Designing a nanobody against a MuDRA-like transposase

The target was a MuDRA-like transposase from Cucumis melo var. makuwa: MAHVRMLVRYGGAWDDGRRKYEGGVLKGIVVPKEITHKDLQYELYDLAEVDPTKFDIKIRCIYEIKGEKEAPPFELSNDHDLKFYILSENPLEVPLYYHLSLQATEA

The starting nanobody, numbered sequentially rather than by an antibody scheme, was: QVQLQQSGGGLVQAGGSLRLSCAASGRTDSIRMTGWFRQAPGKEREFVGGIYWSSGATTYADSVRGRFTISRDDAKATVYLQMNSLKPEDTAVYYCATKRSALASFSPEDFDIWGQGTQVTVSS

Predicted complex (target, then binder):
Amino acid sequence: MAHVRMLVRYGGAWDDGRRKYEGGVLKGIVVPKEITHKDLQYELYDLAEVDPTKFDIKIRCIYEIKGEKEAPPFELSNDHDLKFYILSENPLEVPLYYHLSLQATEA
Amino acid sequence: QVQLQQSGGGLVQAGGSLRLSCAASGRTDSIRMTGWFRQAPGKEREFVGGIYWSSGATTYADSVRGRFTISRDDAKATVYLQMNSLKPEDTAVYYCATKRSALASFSPEDFDIWGQGTQVTVSS
């Protein structure tokens, strides 16, 4: 299949120690495997119904690392990070978490 | 806004080829995907295939895979449908359409702007 399914989560919060993400919204999307980081950002903004000219977005996931109890978040910052994520064996077992923050206004 | 102007089409014998064009104008920076649809008499519009603008990735309906090819000329904001090995079953009005989403949803309702349509007739 030339497409990939992703689970995405937003609007919730992590507890201390990143053991559990609580609240928020969980959505499934289907996108081409070649989707660019920029196009993915636009889809995520659209899902959250926010104006991309006013908000910054950070996209993260947690990979399981053998021997590590609390793996640090992996930020998807560019096309290479996204491709690494898409090529993973089970993307549906590794949800993307994204955070939207209001852009600072420059004087 | 975006406008789509189609060209190409016509009558061709089975086994022949045609190329359709879909030229976009206006605010084309909002386009994420161009899709091709076709509608035979008495049938609903069906997805034929499409191309994602950023990546150039293509997808095709099973009925045309291997016979049809979609390409894009970035400089002209024009998408092409190359139809080879045409069959009488390919006879339909062909439409191009665009959407502002990169989601893999290919129903006519998912597309915002439509071309005017062009007739393709394949004789046996």

All structures and binding outcomes here were predicted by computer, not measured.

The first trial changed S to E at position 101, in the binder's CDR3 loop. Predicted binding was greatly reduced. The serine had formed a hydrogen bond with target E43, whereas the glutamate variant could not be placed reliably on the target. A likely reason was repulsion between the new negative charge and the acidic E43. The starting design remained the running best.

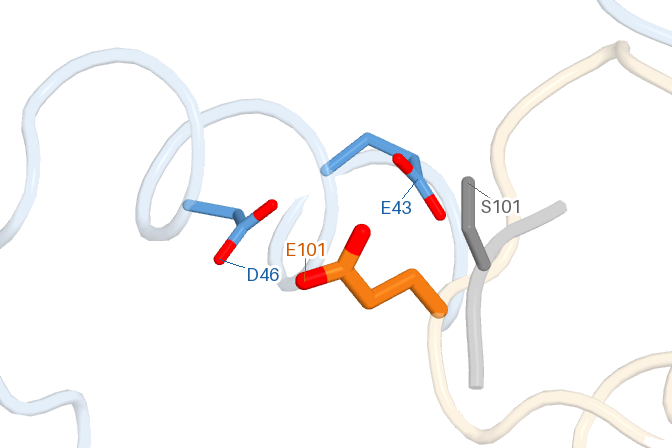
S to E at position 101 is overlaid on the earlier pose near target E43 and D46, with the old side chain gray, the new one orange and target residues blue. Here and below, any dashes link polar atoms that lie close in one sampled model; some don't hold up in repeat predictions, and the text doesn't count them.

Trial 2 substituted L to F at position 103, also in CDR3, and predicted binding was sharply reduced. The leucine had rested against target I29 and E43, but with phenylalanine no convincing complex emerged. Both side chains are hydrophobic, so the larger, more rigid ring probably fitted the space poorly. The leucine stayed.

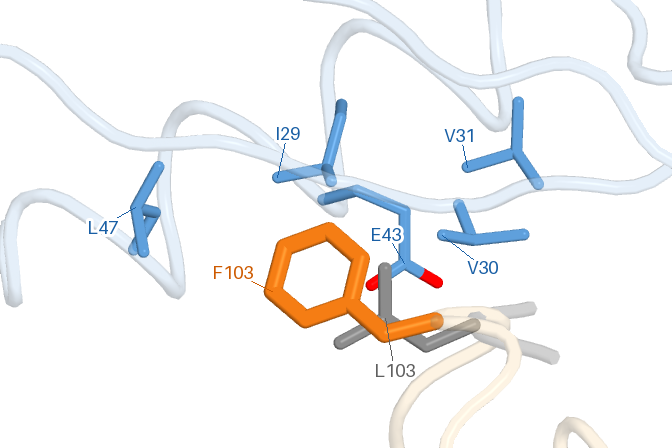
L to F at position 103 is shown with target I29, V30, V31, E43 and L47.

In trial 3, S to Y at position 105 improved predicted binding. The serine had made no lasting contact with the target. The tyrosine lay against target V30 and hydrogen bonded to its backbone, while binder A104 gained a contact with target V31. Tyrosine's length apparently let it reach this target strand, offering both a nonpolar ring and a polar hydroxyl. This design became the running best.

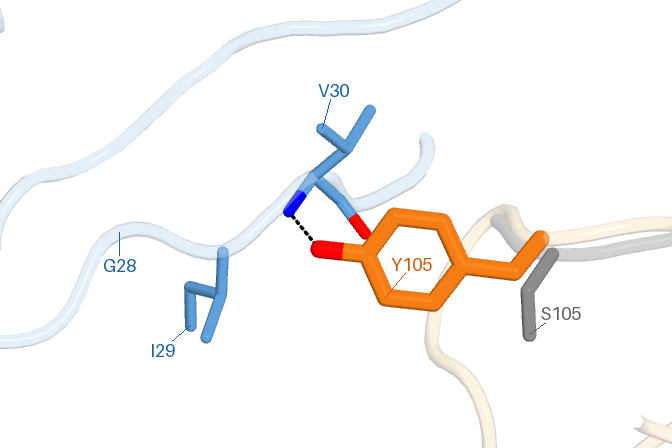
S to Y at position 105 is shown with target G28, I29 and V30.

Trial 4 made the substitution S to E at position 101 again, now with Y105 in the binder. Predicted binding was once more greatly reduced, and the variant was dropped. Giving up the serine that bonded to target E43 left no dependable pose, suggesting that the added tyrosine could not offset two adjacent negative charges.

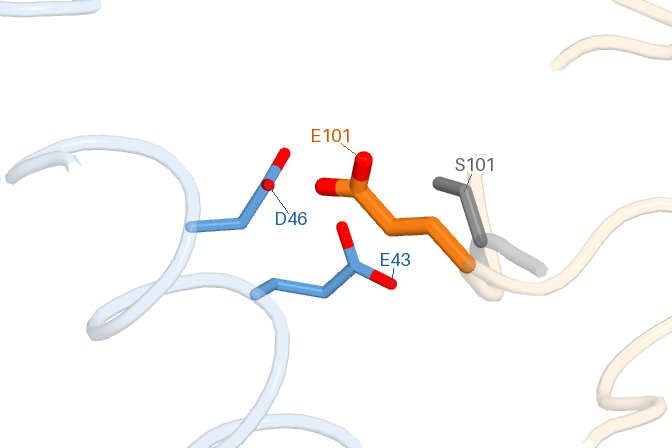
S to E at position 101 is overlaid on the earlier pose beside target E43 and D46.

Trial 5 likewise revisited L to F at position 103, with a large reduction in predicted binding. Where leucine had contacted target I29 and E43, phenylalanine again left the binder's placement uncertain. Seeing this in two backgrounds pointed to a local problem of shape, and L103 was retained.

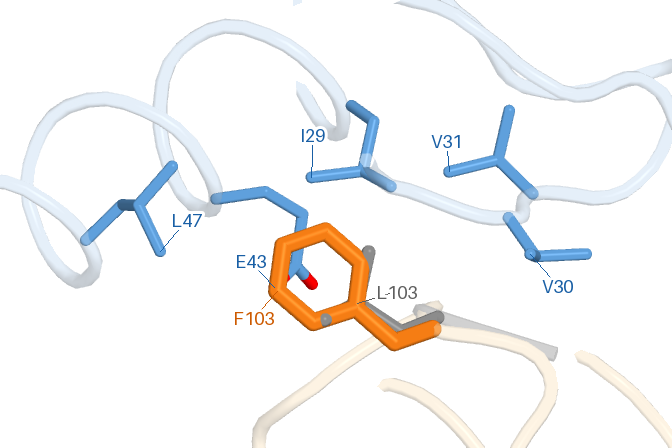
L to F at position 103 appears among target I29, V30, V31, E43 and L47.

With F to Y at position 106 in trial 6, predicted binding was improved. The phenylalanine had leaned on target H3, and the tyrosine formed a hydrogen bond with it instead. Histidine can donate or accept such a bond, making it a plausible partner for the added hydroxyl. Binder Y52 also picked up a contact with target M1. The running best now carried Y105 and Y106.

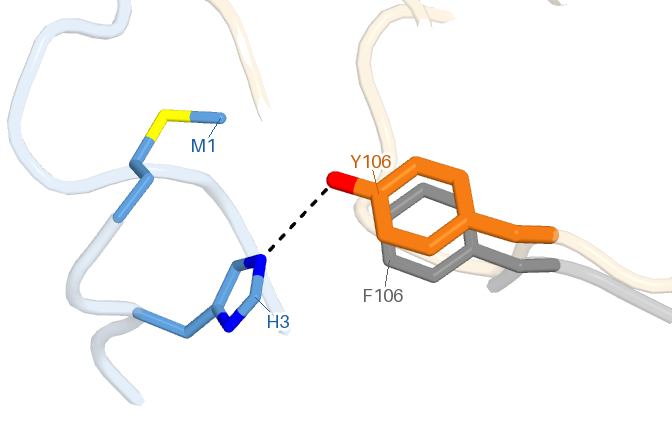
F to Y at position 106 is shown with target M1 and H3.

Trial 7 changed A to F at position 102, which strongly reduced predicted binding. Like alanine, phenylalanine touched target D39 and E43 and bonded through its backbone to E43. The losses lay elsewhere: binder R32 gave up its salt bridge with target D39, and binder S55 and A57 came away from target E34, with A57 meeting target M1 instead. The bulky ring may have displaced the other loops, so preserved local contacts were a poor guide. Alanine was kept.

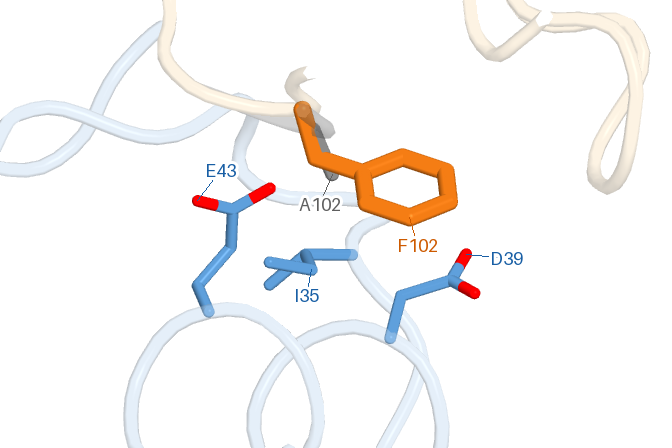
A to F at position 102 is shown with target I35, D39 and E43.

Trial 8 combined two CDR2 substitutions, Y to F at position 52 and S to V at position 55. Predicted binding was reduced, and neither was carried forward. Binder F52 kept the tyrosine's contacts with target M1 and P32, but V55 only grazed target E34 and T36, where serine had sat against E34. Each substitution removed a hydroxyl near a partly polar surface, though their effects could not be separated.

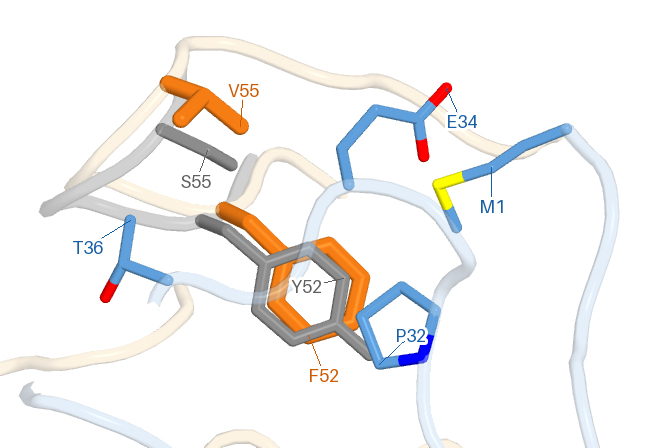
Y to F at position 52 and S to V at position 55 are shown with target M1, P32, E34 and T36.

After S to K at position 54 in trial 9, predicted binding was reduced. In the running best, this serine only brushed target T36 and D39. The lysine settled against D39 but formed no salt bridge, despite the opposite charges. The contacts did not clearly explain the decline, and serine remained.

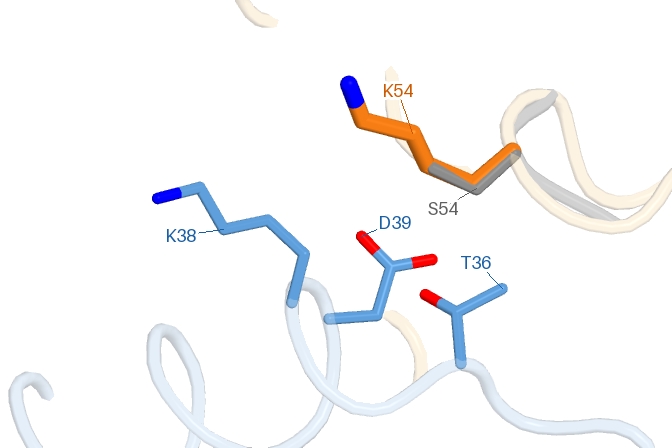
S to K at position 54 is shown with target T36, K38 and D39.

Trial 10, L to V at position 103, reduced predicted binding. The leucine's contacts with target I29 and E43 gave way to glancing ones with V30, V31 and E43, and binder Y105 lost its hydrogen bond to the target V30 backbone. Valine seemed too short for a space where phenylalanine had seemed too bulky. The running best kept leucine.

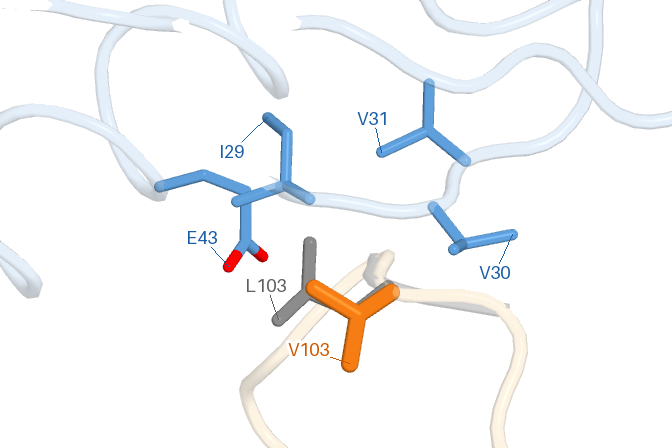
L to V at position 103 is shown with target I29, V30, V31 and E43.

Trial 11 paired R to Y at position 32, in CDR1, with A to Y at position 104, in CDR3. Predicted binding was greatly reduced, and the pair was discarded. Binder R32 had formed a salt bridge with target D39 and touched Y42. Binder A104 had contacted target H3, V30 and V31, with a backbone-to-backbone hydrogen bond to V30. The variant had no reliable pose, and this trial alone could not distinguish lost charge from added bulk as the cause.

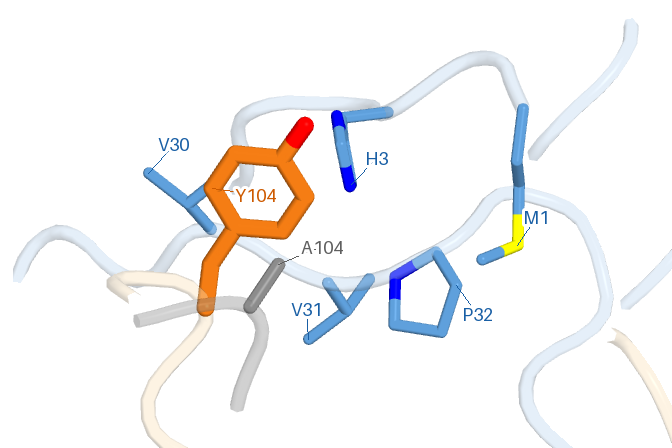
A to Y at position 104 is overlaid on the earlier pose with target M1, H3, V30, V31 and P32.

In trial 12, Y to I at position 105 came with Y to F at position 106. Together they sharply reduced predicted binding. Binder I105 had no stable contact to replace the tyrosine's hold on target V30, and F106 touched target H3 without the hydrogen bond. Binder Y52 and T59 also lost target M1, and binder A102 lost target D39. Removing both hydrogen bonds probably loosened the wider interface, and both tyrosines stayed.

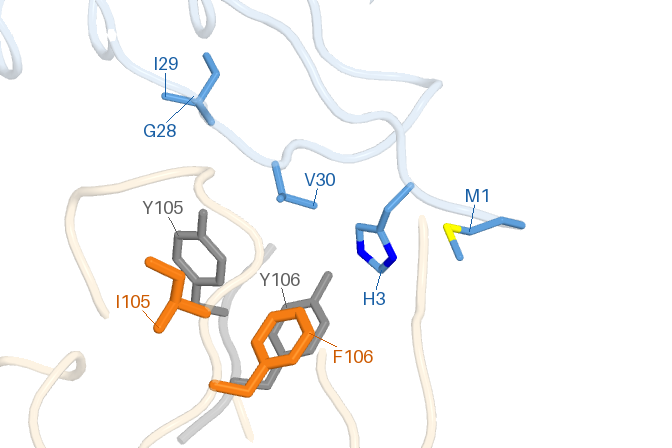
Y to I at position 105 and Y to F at position 106 are shown with target M1, H3, G28, I29 and V30.

Trial 13 joined M to I at position 33 with A to Y at position 104, and predicted binding was improved. Neither residue at binder position 33 made a persistent target contact. Binder Y104 preserved the alanine's contacts and backbone bond while extending to target A2 and P32. Binder Y52 left target M1, met I35, and hydrogen bonded to D39 and the backbone of T36. Contacts of binder T59 with target M1 and binder A102 with target D39 were lost.

The broader reach of Y104 was a plausible source of the gain, although an indirect effect of I33 could not be excluded. Since tyrosine fitted here, losing R32 became the likelier explanation for trial 11. Both substitutions entered the running best.

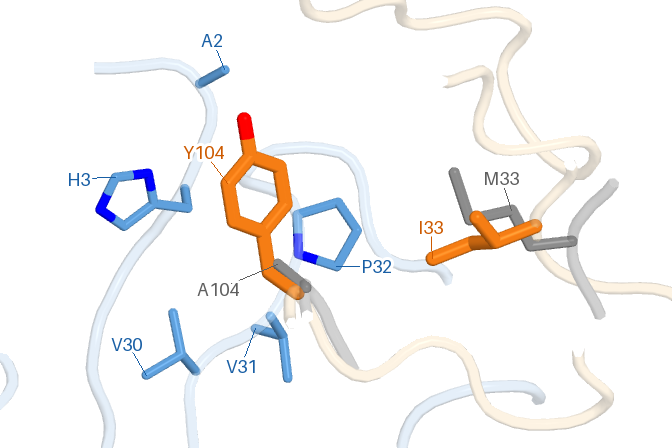
A to Y at position 104 and M to I at position 33 are shown with target A2, H3, V30, V31 and P32.

Trial 14 introduced R to H at position 32 and Y to R at position 52. The reduction in predicted binding was large. Binder R32 had supplied the salt bridge to target D39, while Y52 had contacted target P32, I35, T36 and D39. No trustworthy complex was found without them. Histidine is shorter than arginine and mostly neutral, and arginine lacks tyrosine's ring, so either substitution could have been responsible. Neither was kept.

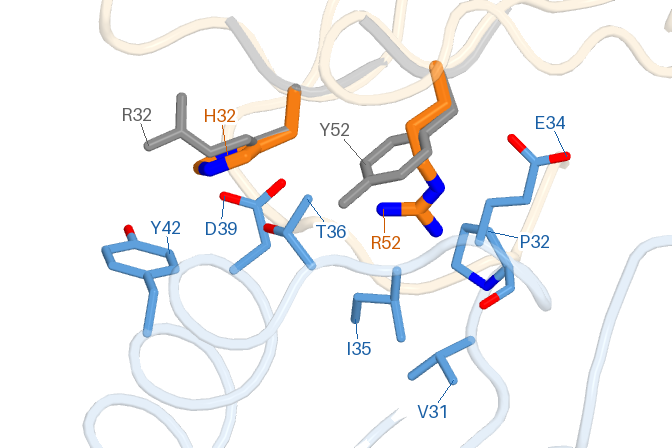
Y to R at position 52 and R to H at position 32 are overlaid on the earlier pose near target P32, I35, T36, D39 and Y42.

Trial 15 tested Y to I at position 105 alone, and predicted binding was greatly reduced. The tyrosine had covered target V30 and bonded to its backbone, whereas the isoleucine variant found no settled pose. With serine also having fared worse here, the position appeared to need tyrosine's combination of reach, ring and hydroxyl. Y105 was retained.

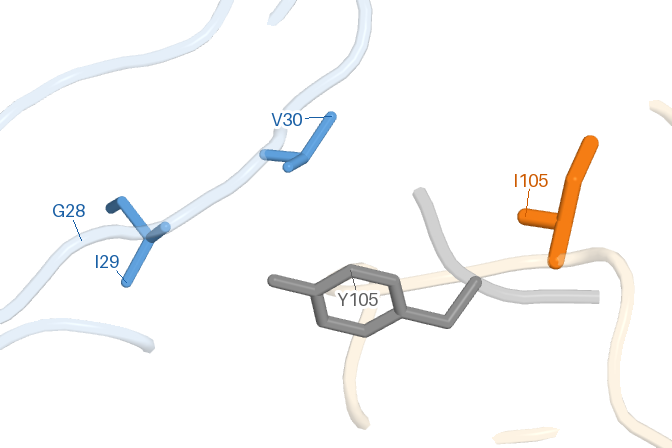
Y to I at position 105 is overlaid on the earlier pose with target G28, I29 and V30.

In trial 16, S to P at position 55 strongly reduced predicted binding. The serine had touched target E34 and hydrogen bonded to it, but the proline variant could not be positioned with confidence. Proline lacks both a hydroxyl and a backbone NH, and its rigidity may have distorted CDR2. The running best stood.

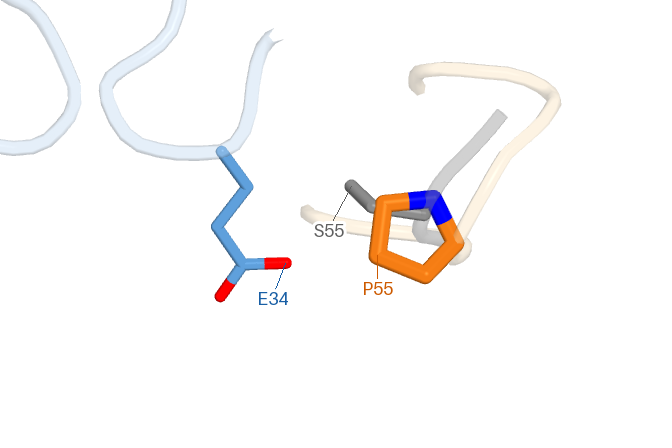
S to P at position 55 is overlaid on the earlier pose beside target E34.

The best design overall came from trial 13, with predicted binding greatly improved over the start and a confidently modelled interface. It carried M to I at position 33, A to Y at position 104, S to Y at position 105 and F to Y at position 106.

Its sequence was: QVQLQQSGGGLVQAGGSLRLSCAASGRTDSIRITGWFRQAPGKEREFVGGIYWSSGATTYADSVRGRFTISRDDAKATVYLQMNSLKPEDTAVYYCATKRSALYYYSPEDFDIWGQGTQVTVSS

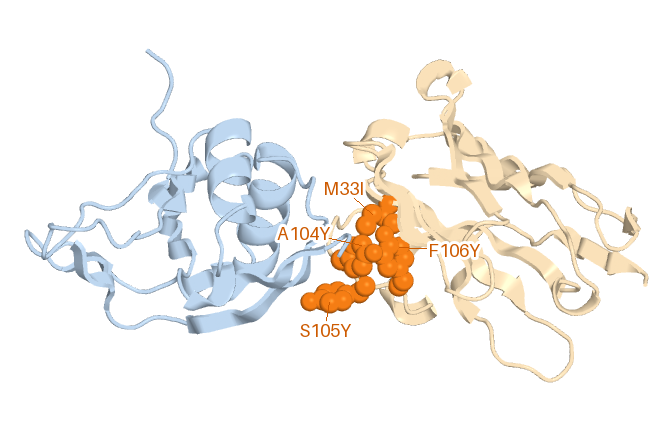
The whole final complex is shown with the target pale blue, the binder pale orange and the side chains that differ from the start as orange spheres.

For this target, the predictions favored a CDR3 lying along the strand around target V30, with leucine at binder position 103 and tyrosines at 104 and 105, though Y104 helped only in a trial that also introduced I33. Tyrosine was also preferred at binder position 106, although its bond to target H3 was not seen in the final interface. The target's acidic residues were best met by binder R32 forming a salt bridge with D39, binder Y52 and S54 hydrogen bonding to that same residue, and binder S55 and S101 bonding to target E34 and E43 respectively. A small residue suited binder position 102.

The predictions argued against a negative charge at binder position 101, a bulky ring at 102 or 103, valine at 103, isoleucine at 105, lysine at 54 and proline at 55. They also favored leaving R32 and Y52 in place, although those were only ever replaced in paired substitutions.